Side-chain changes in a minibinder against phage antitermination protein Q

Target, protein Q from Hahella (possibly a single domain): MTDSILLDVTRDWLVRYGRWVRAGGVLPRFERVETCLDDYDGSELLTDDQALIVDKALALLSRVQPFEGKAIKWAYIDRREIRVIARDLGRSYGAARELLRMGECIMSGLLQPHLPTHLLVDRVRNGR

Starting binder, 64 residues: SDDSESDEEERRRIMRKFMRIFRKLFREFRKELSAAGSGSDEELRRIMRYFLKYFMQSFKSFFN

The site is mostly helical. The target presents a largely hydrophobic stretch (Leu60, Val64, Met102, Cys105, Ile106, Gly109, Leu110), with polar residues such as Asp3, Arg63, Gln65 and Glu98 nearby, and the binder lays two helices against it. All structures and binding outcomes here are predicted, with nothing measured. Each variant puts one binder mutation into the reference, meaning the best design so far.

1. Tyrosine in place of Phe62, in the binder's second helix, where the ring rests on target Glu98, Arg101, Met102 and Cys105. Checked in silico, this looks like an upgrade, and it becomes the reference. Tyrosine keeps the last three contacts and adds a backbone hydrogen bond with Arg101. A ring with a polar tip plausibly suits this boundary between hydrophobic and charged surface.

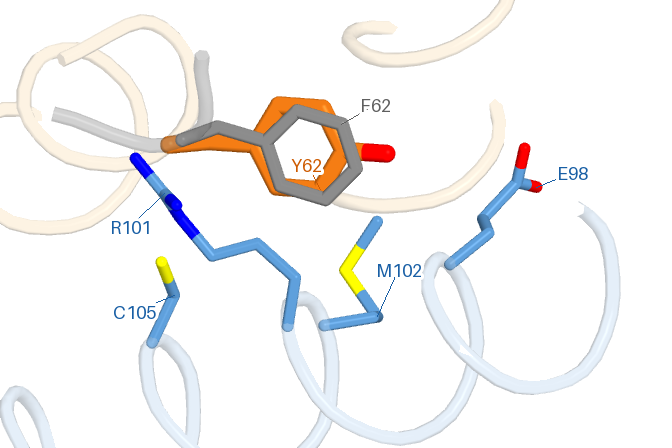
Tyrosine in place of Phe62 near target Glu98, Arg101, Met102 and Cys105, with the old side chain gray, the new one orange and the target blue. Dashes in these pictures mark polar contacts in a single prediction; the text goes by what most predictions agree on, which may be fewer bonds.

2. Arginine in place of Phe18, a first-helix residue lying against target Met102 and Ile106. This likely disfavors complex formation, and strongly. No reliable binding arrangement emerges, presumably because a charge cannot replace a ring on this greasy patch.

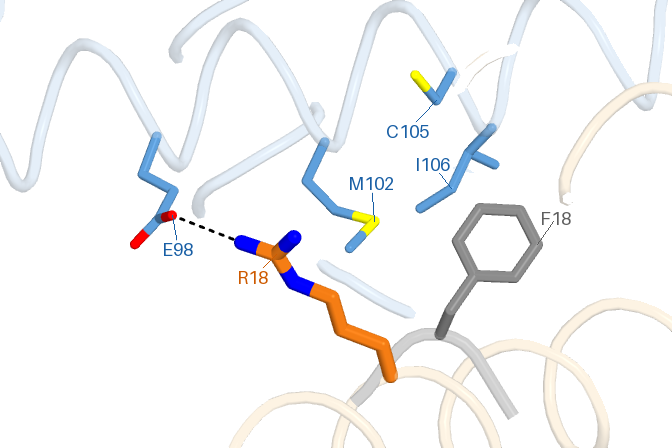
Arginine in place of Phe18, with target Met102, Cys105 and Ile106.

3. Glutamate in place of Tyr50, which touches target Pro113 from the second helix. Introduced into the reference, it produces no net change in predicted binding, so tyrosine stays. Glutamate finds no lasting partner, which suggests that the proline contact contributes little here.

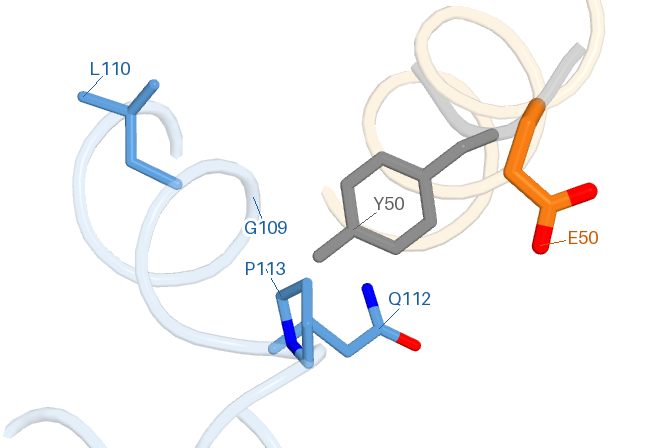
Glutamate in place of Tyr50, with target Leu110, Gln112 and Pro113.

4. Aspartate in place of Glu28, a first-helix residue that leans on target Leu60 and forms a salt bridge with Arg63. The variant's predicted affinity drops sharply. Both contacts survive, so they don't explain the loss. Elsewhere, binder Ser58 loses its hydrogen bonds to the target backbone; perhaps the shorter side chain holds its bridge at the expense of the fit farther away.

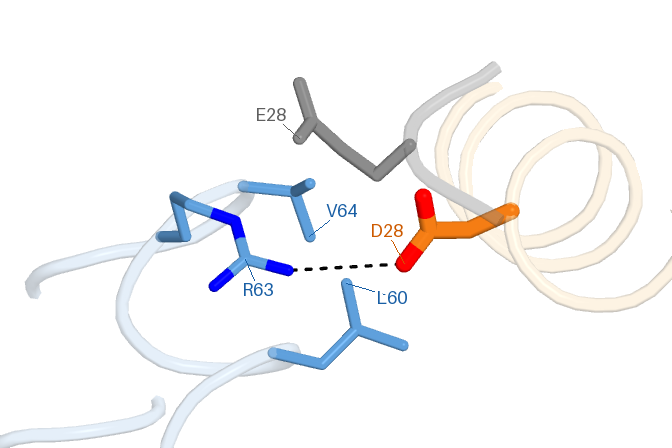
Aspartate in place of Glu28, with target Leu60, Arg63 and Val64.

5. Arginine in place of Phe55, whose ring covers target Ile106, Gly109 and Leu110 from the second helix. In silico, this looks like a downgrade. Arginine makes no consistent contact, probably because this nonpolar surface offers nothing to pair with its charge.

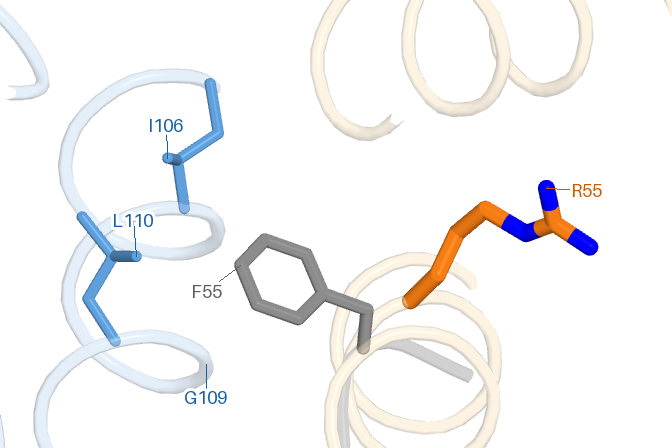
Arginine in place of Phe55, with target Ile106, Gly109 and Leu110.

6. Phenylalanine in place of Lys17, which reaches from the first helix to form salt bridges with target Glu68 and Glu98. The mutation likely weighs heavily against complex formation. The binder has no convincing placement afterward. Losing the charge pairing may be responsible, as may forcing a rigid ring between acidic groups.

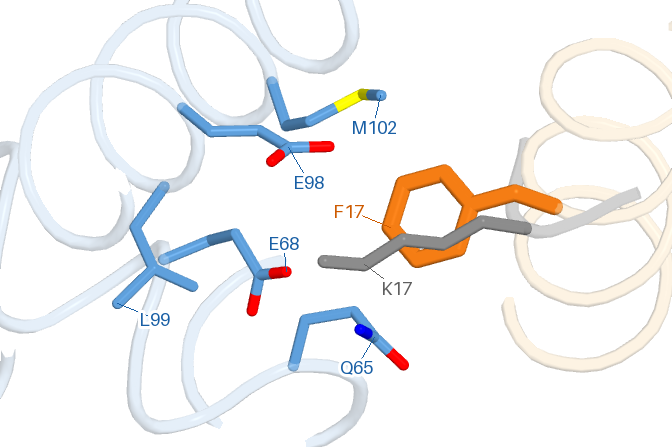
Phenylalanine in place of Lys17, with target Glu68, Glu98 and Met102.

7. Isoleucine in place of Lys24, a first-helix residue that lies on target Val64 and hydrogen-bonds to Gln65. In the reference, this produces a loss in predicted binding. Isoleucine keeps the valine contact but cannot make the hydrogen bond, so a long, polar-tipped side chain seems the better fit.

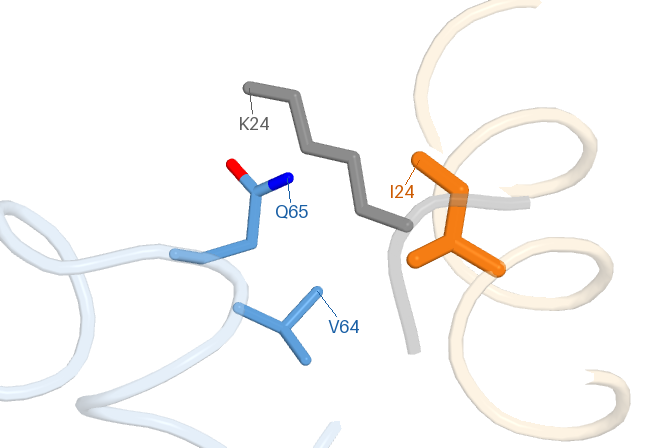
Isoleucine in place of Lys24, with target Val64 and Gln65.

8. Aspartate in place of Phe18, again replacing the ring that meets target Met102 and Ile106. Predicted affinity falls steeply, and no dependable complex appears. Since charges of both signs fare badly here, the likely requirement is hydrophobic coverage.

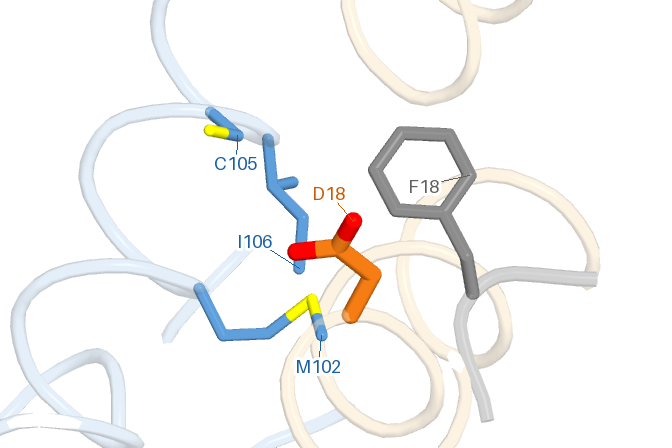
Aspartate in place of Phe18, laid onto the earlier design's pose, with target Met102, Cys105 and Ile106.

9. Alanine in place of Tyr54, a second-helix residue that packs against target Gln112 and shares a backbone hydrogen bond with it. Computationally, this looks like a major upgrade, and it becomes the reference, carrying Tyr62 along. Alanine sits on target Gly109. Binder Phe18 gains contact with target Cys105, binder Phe22 with target Ile106, and binder Tyr50 hydrogen-bonds to the backbone of target Leu110. Meanwhile, the salt bridges from binder Arg13 and Lys17 to target Glu98 disappear, as does binder Glu10's unfavorable approach to that acid. My reading is that a methyl group facing glycine lets the helices nest more closely.

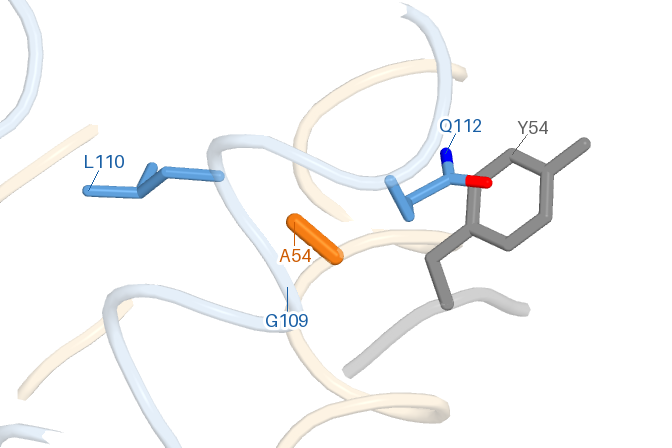
Alanine in place of Tyr54, with target Gly109, Leu110 and Gln112.

10. Arginine in place of Lys24, which now touches only target Val64. This likely leaves complex formation unaffected, and lysine stays. Arginine makes the same contact and, unlike isoleucine, retains the long stem and positive tip that seem to suit this spot.

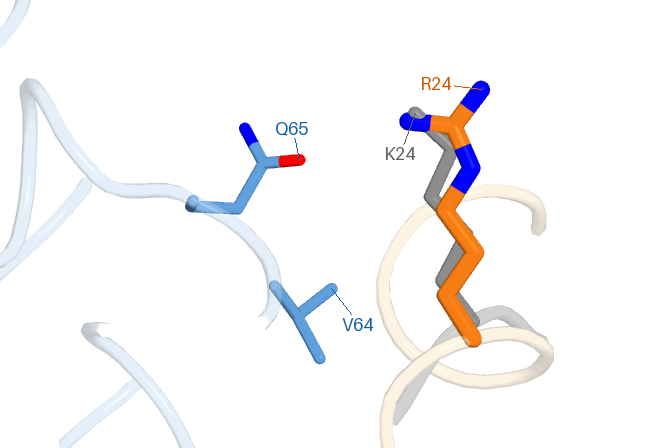
Arginine in place of Lys24, with target Val64 and Gln65.

11. Methionine in place of Leu25, which meets target Leu60 and Val64 from the first helix. Placed in the reference, it brings no net change in predicted binding and is not kept. Methionine additionally reaches target Leu61 and Leu110, but binder Glu28 loses its packing on target Leu60 and Val64. The two effects may cancel.

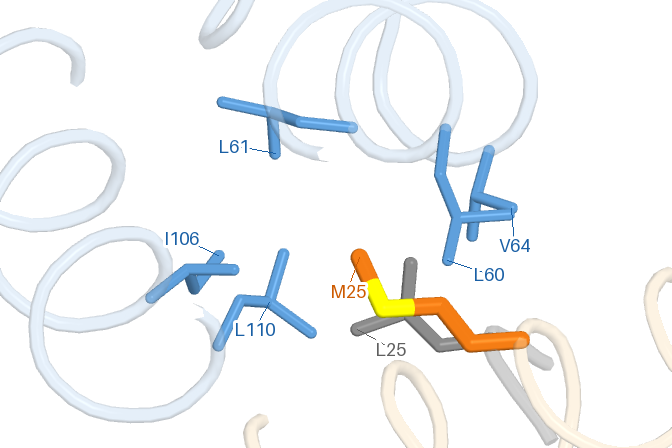
Methionine in place of Leu25, with target Leu60, Leu61, Val64 and Leu110.

12. Methionine in place of Ser61, which sits late in the second helix, touching target Cys105 and hydrogen-bonding to Ser108. Predicted affinity is maintained, and serine stays. Methionine contacts target Asp3, Leu7 and Cys105 and makes a backbone hydrogen bond with Arg101, apparently an even trade for the bond to Ser108.

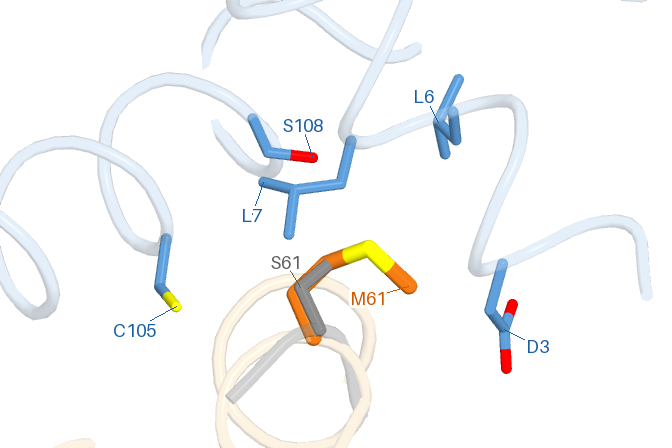
Methionine in place of Ser61, with target Asp3, Leu7, Cys105 and Ser108.

13. Alanine in place of Lys60, a second-helix residue resting against target Asp3. Checked in silico, it looks like a wash, leaving the reference unchanged. Alanine only grazes the aspartate, so the lysine's contact is probably dispensable.

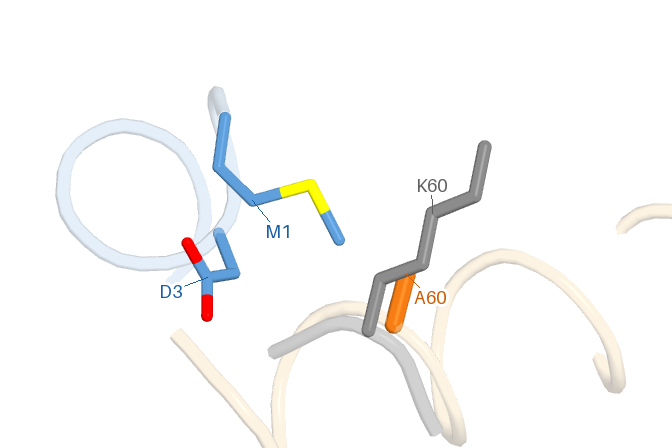
Alanine in place of Lys60, with target Met1 and Asp3.

14. Leucine in place of Ser61, the binder's contact with target Cys105 and Ser108. This likely makes no difference to complex formation and is not adopted. Leucine turns toward target Asp3 and Leu6, while binder Lys60 gains a salt bridge to that aspartate and binder Phe18 loses target Ile106. There seems to be room for bulk here, but no net reward.

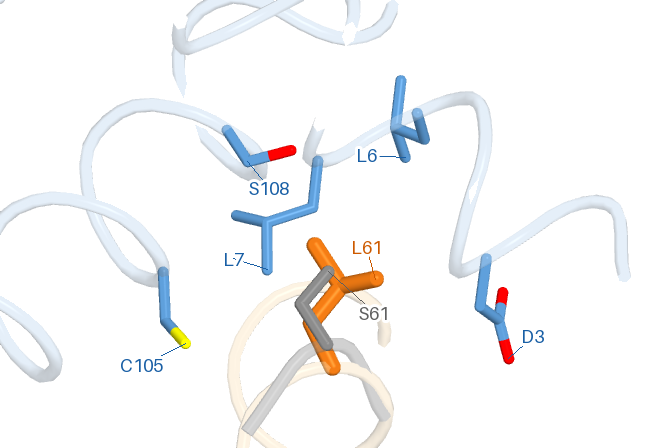
Leucine in place of Ser61, with target Asp3, Leu6, Cys105 and Ser108.

15. Tryptophan in place of Phe51, which reaches target Leu60 from the second helix. Introduced into the reference, it produces a large loss in predicted binding. The bigger ring lies on target Leu110 and Pro113 instead. Binder Phe22 loses target Ile106, and binder Glu28 loses its bridge to target Arg63. The extra bulk probably unsettles the neighboring fit, even though the salt bridges to target Glu98 return.

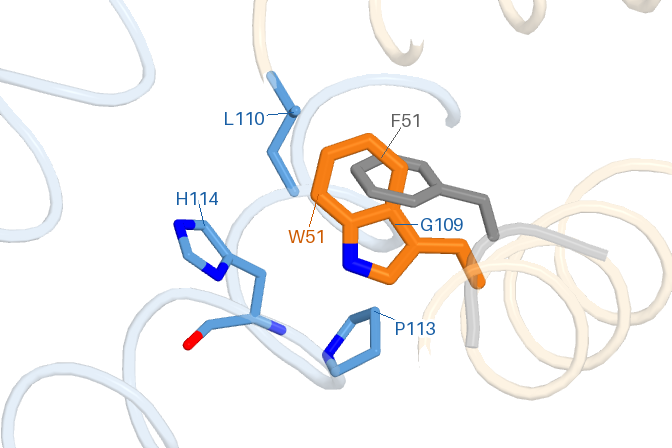
Tryptophan in place of Phe51, with the old binder laid onto the new pose beside target Gly109, Leu110 and Pro113.

16. Aspartate in place of Ser61, again beside target Cys105 and Ser108. The variant's predicted affinity holds level, so serine remains. Aspartate preserves both contacts and adds hydrogen bonds with target Ser4 and, through backbone, Arg101. Hydrophobic and charged replacements fare alike, suggesting a permissive edge of the interface.

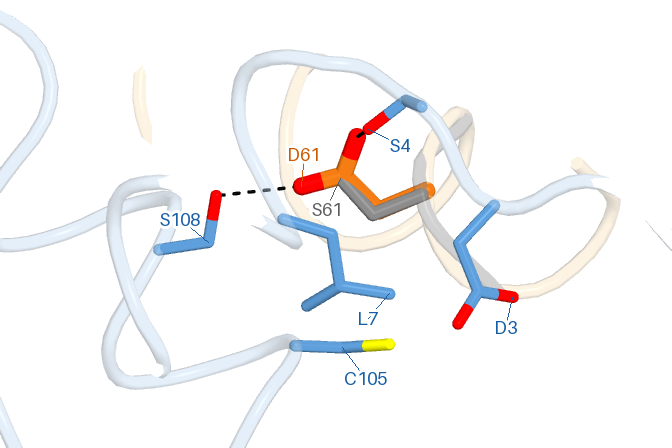
Aspartate in place of Ser61, with target Ser4, Cys105 and Ser108.

17. Glutamine in place of Phe63, at the end of the second helix, where the ring just brushes target Arg101. The prediction shows no real difference, and the mutation is not kept. Glutamine is equally remote, so this side chain probably has little part in binding.

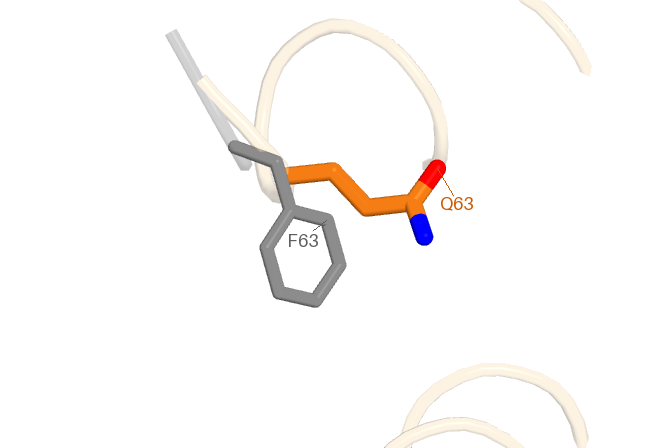
Glutamine in place of Phe63, with no target residue close enough to draw.

18. Proline in place of Lys60, the second-helix neighbor of target Asp3. This likely disfavors complex formation by a wide margin. Proline has no stable target contact, the binder shifts, and its Phe18 and Phe22 lose target Cys105 and Ile106, respectively. Because alanine is tolerated, the probable cause is backbone distortion: proline lacks the amide hydrogen that a helix uses for hydrogen bonding.

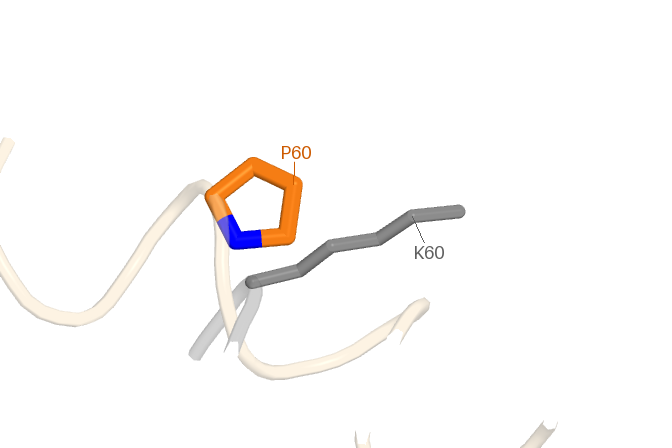
Proline in place of Lys60, with the old binder laid onto the new pose and no target residue near enough to show.

19. Tryptophan in place of Ser58, whose hydrogen bond ties the second helix to the backbone of target Cys105. In the reference, it causes a large drop in predicted binding. The binder moves, tryptophan lands on target Arg101 and Met102, and binder Phe18 loses target Cys105 and Ile106. The ring gives up the hydrogen bond and is probably too big for such a close approach.

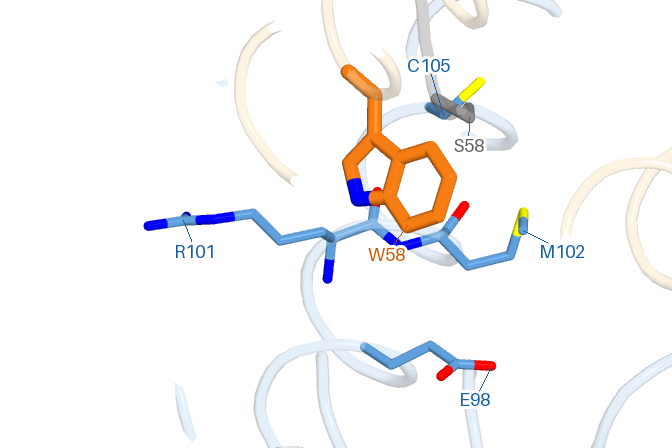
Tryptophan in place of Ser58, with the old binder laid onto the new pose beside target Arg101, Met102 and Cys105.

The best design carries tyrosine in place of Phe62 and alanine in place of Tyr54. Its interface is confidently modelled, and it is predicted to bind far better than the starting binder.

Final sequence: SDDSESDEEERRRIMRKFMRIFRKLFREFRKELSAAGSGSDEELRRIMRYFLKAFMQSFKSYFN

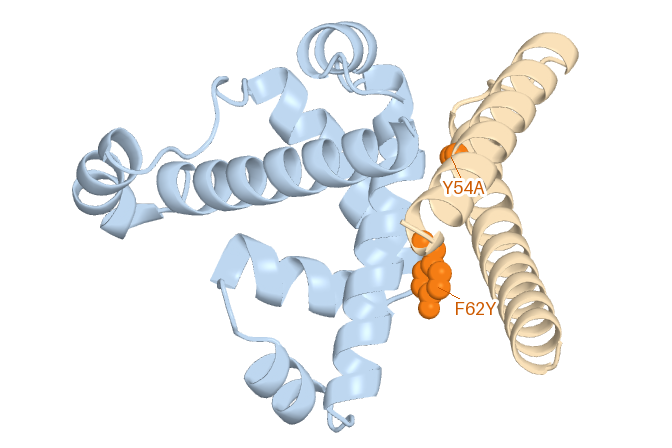
The final complex, with the target pale blue, the binder pale orange and the side chains that differ from the start as orange spheres.

The predictions favor a close hydrophobic fit over target Met102 through Leu110. On the binder, that means keeping phenylalanine at 18 and 55, phenylalanine rather than tryptophan at 51, and leucine or methionine at 25. Small residues suit the close approaches: alanine at 54 facing target Gly109, and serine at 58 bonding to the backbone of target Cys105.

Around that core, the predictions favor binder Tyr62, full-length Glu28 opposite target Arg63, and lysine or arginine at 24. Binder Lys17 is worth retaining, although it ends up packing on target Met102 without its salt bridges. Binder positions 50, 60, 61 and 63 tolerate some change, and extra contacts at 61 bring no predicted gain. Avoid charges at 18 or 55, an aromatic ring at 17, bulky rings at 54 or 58, and proline at 60.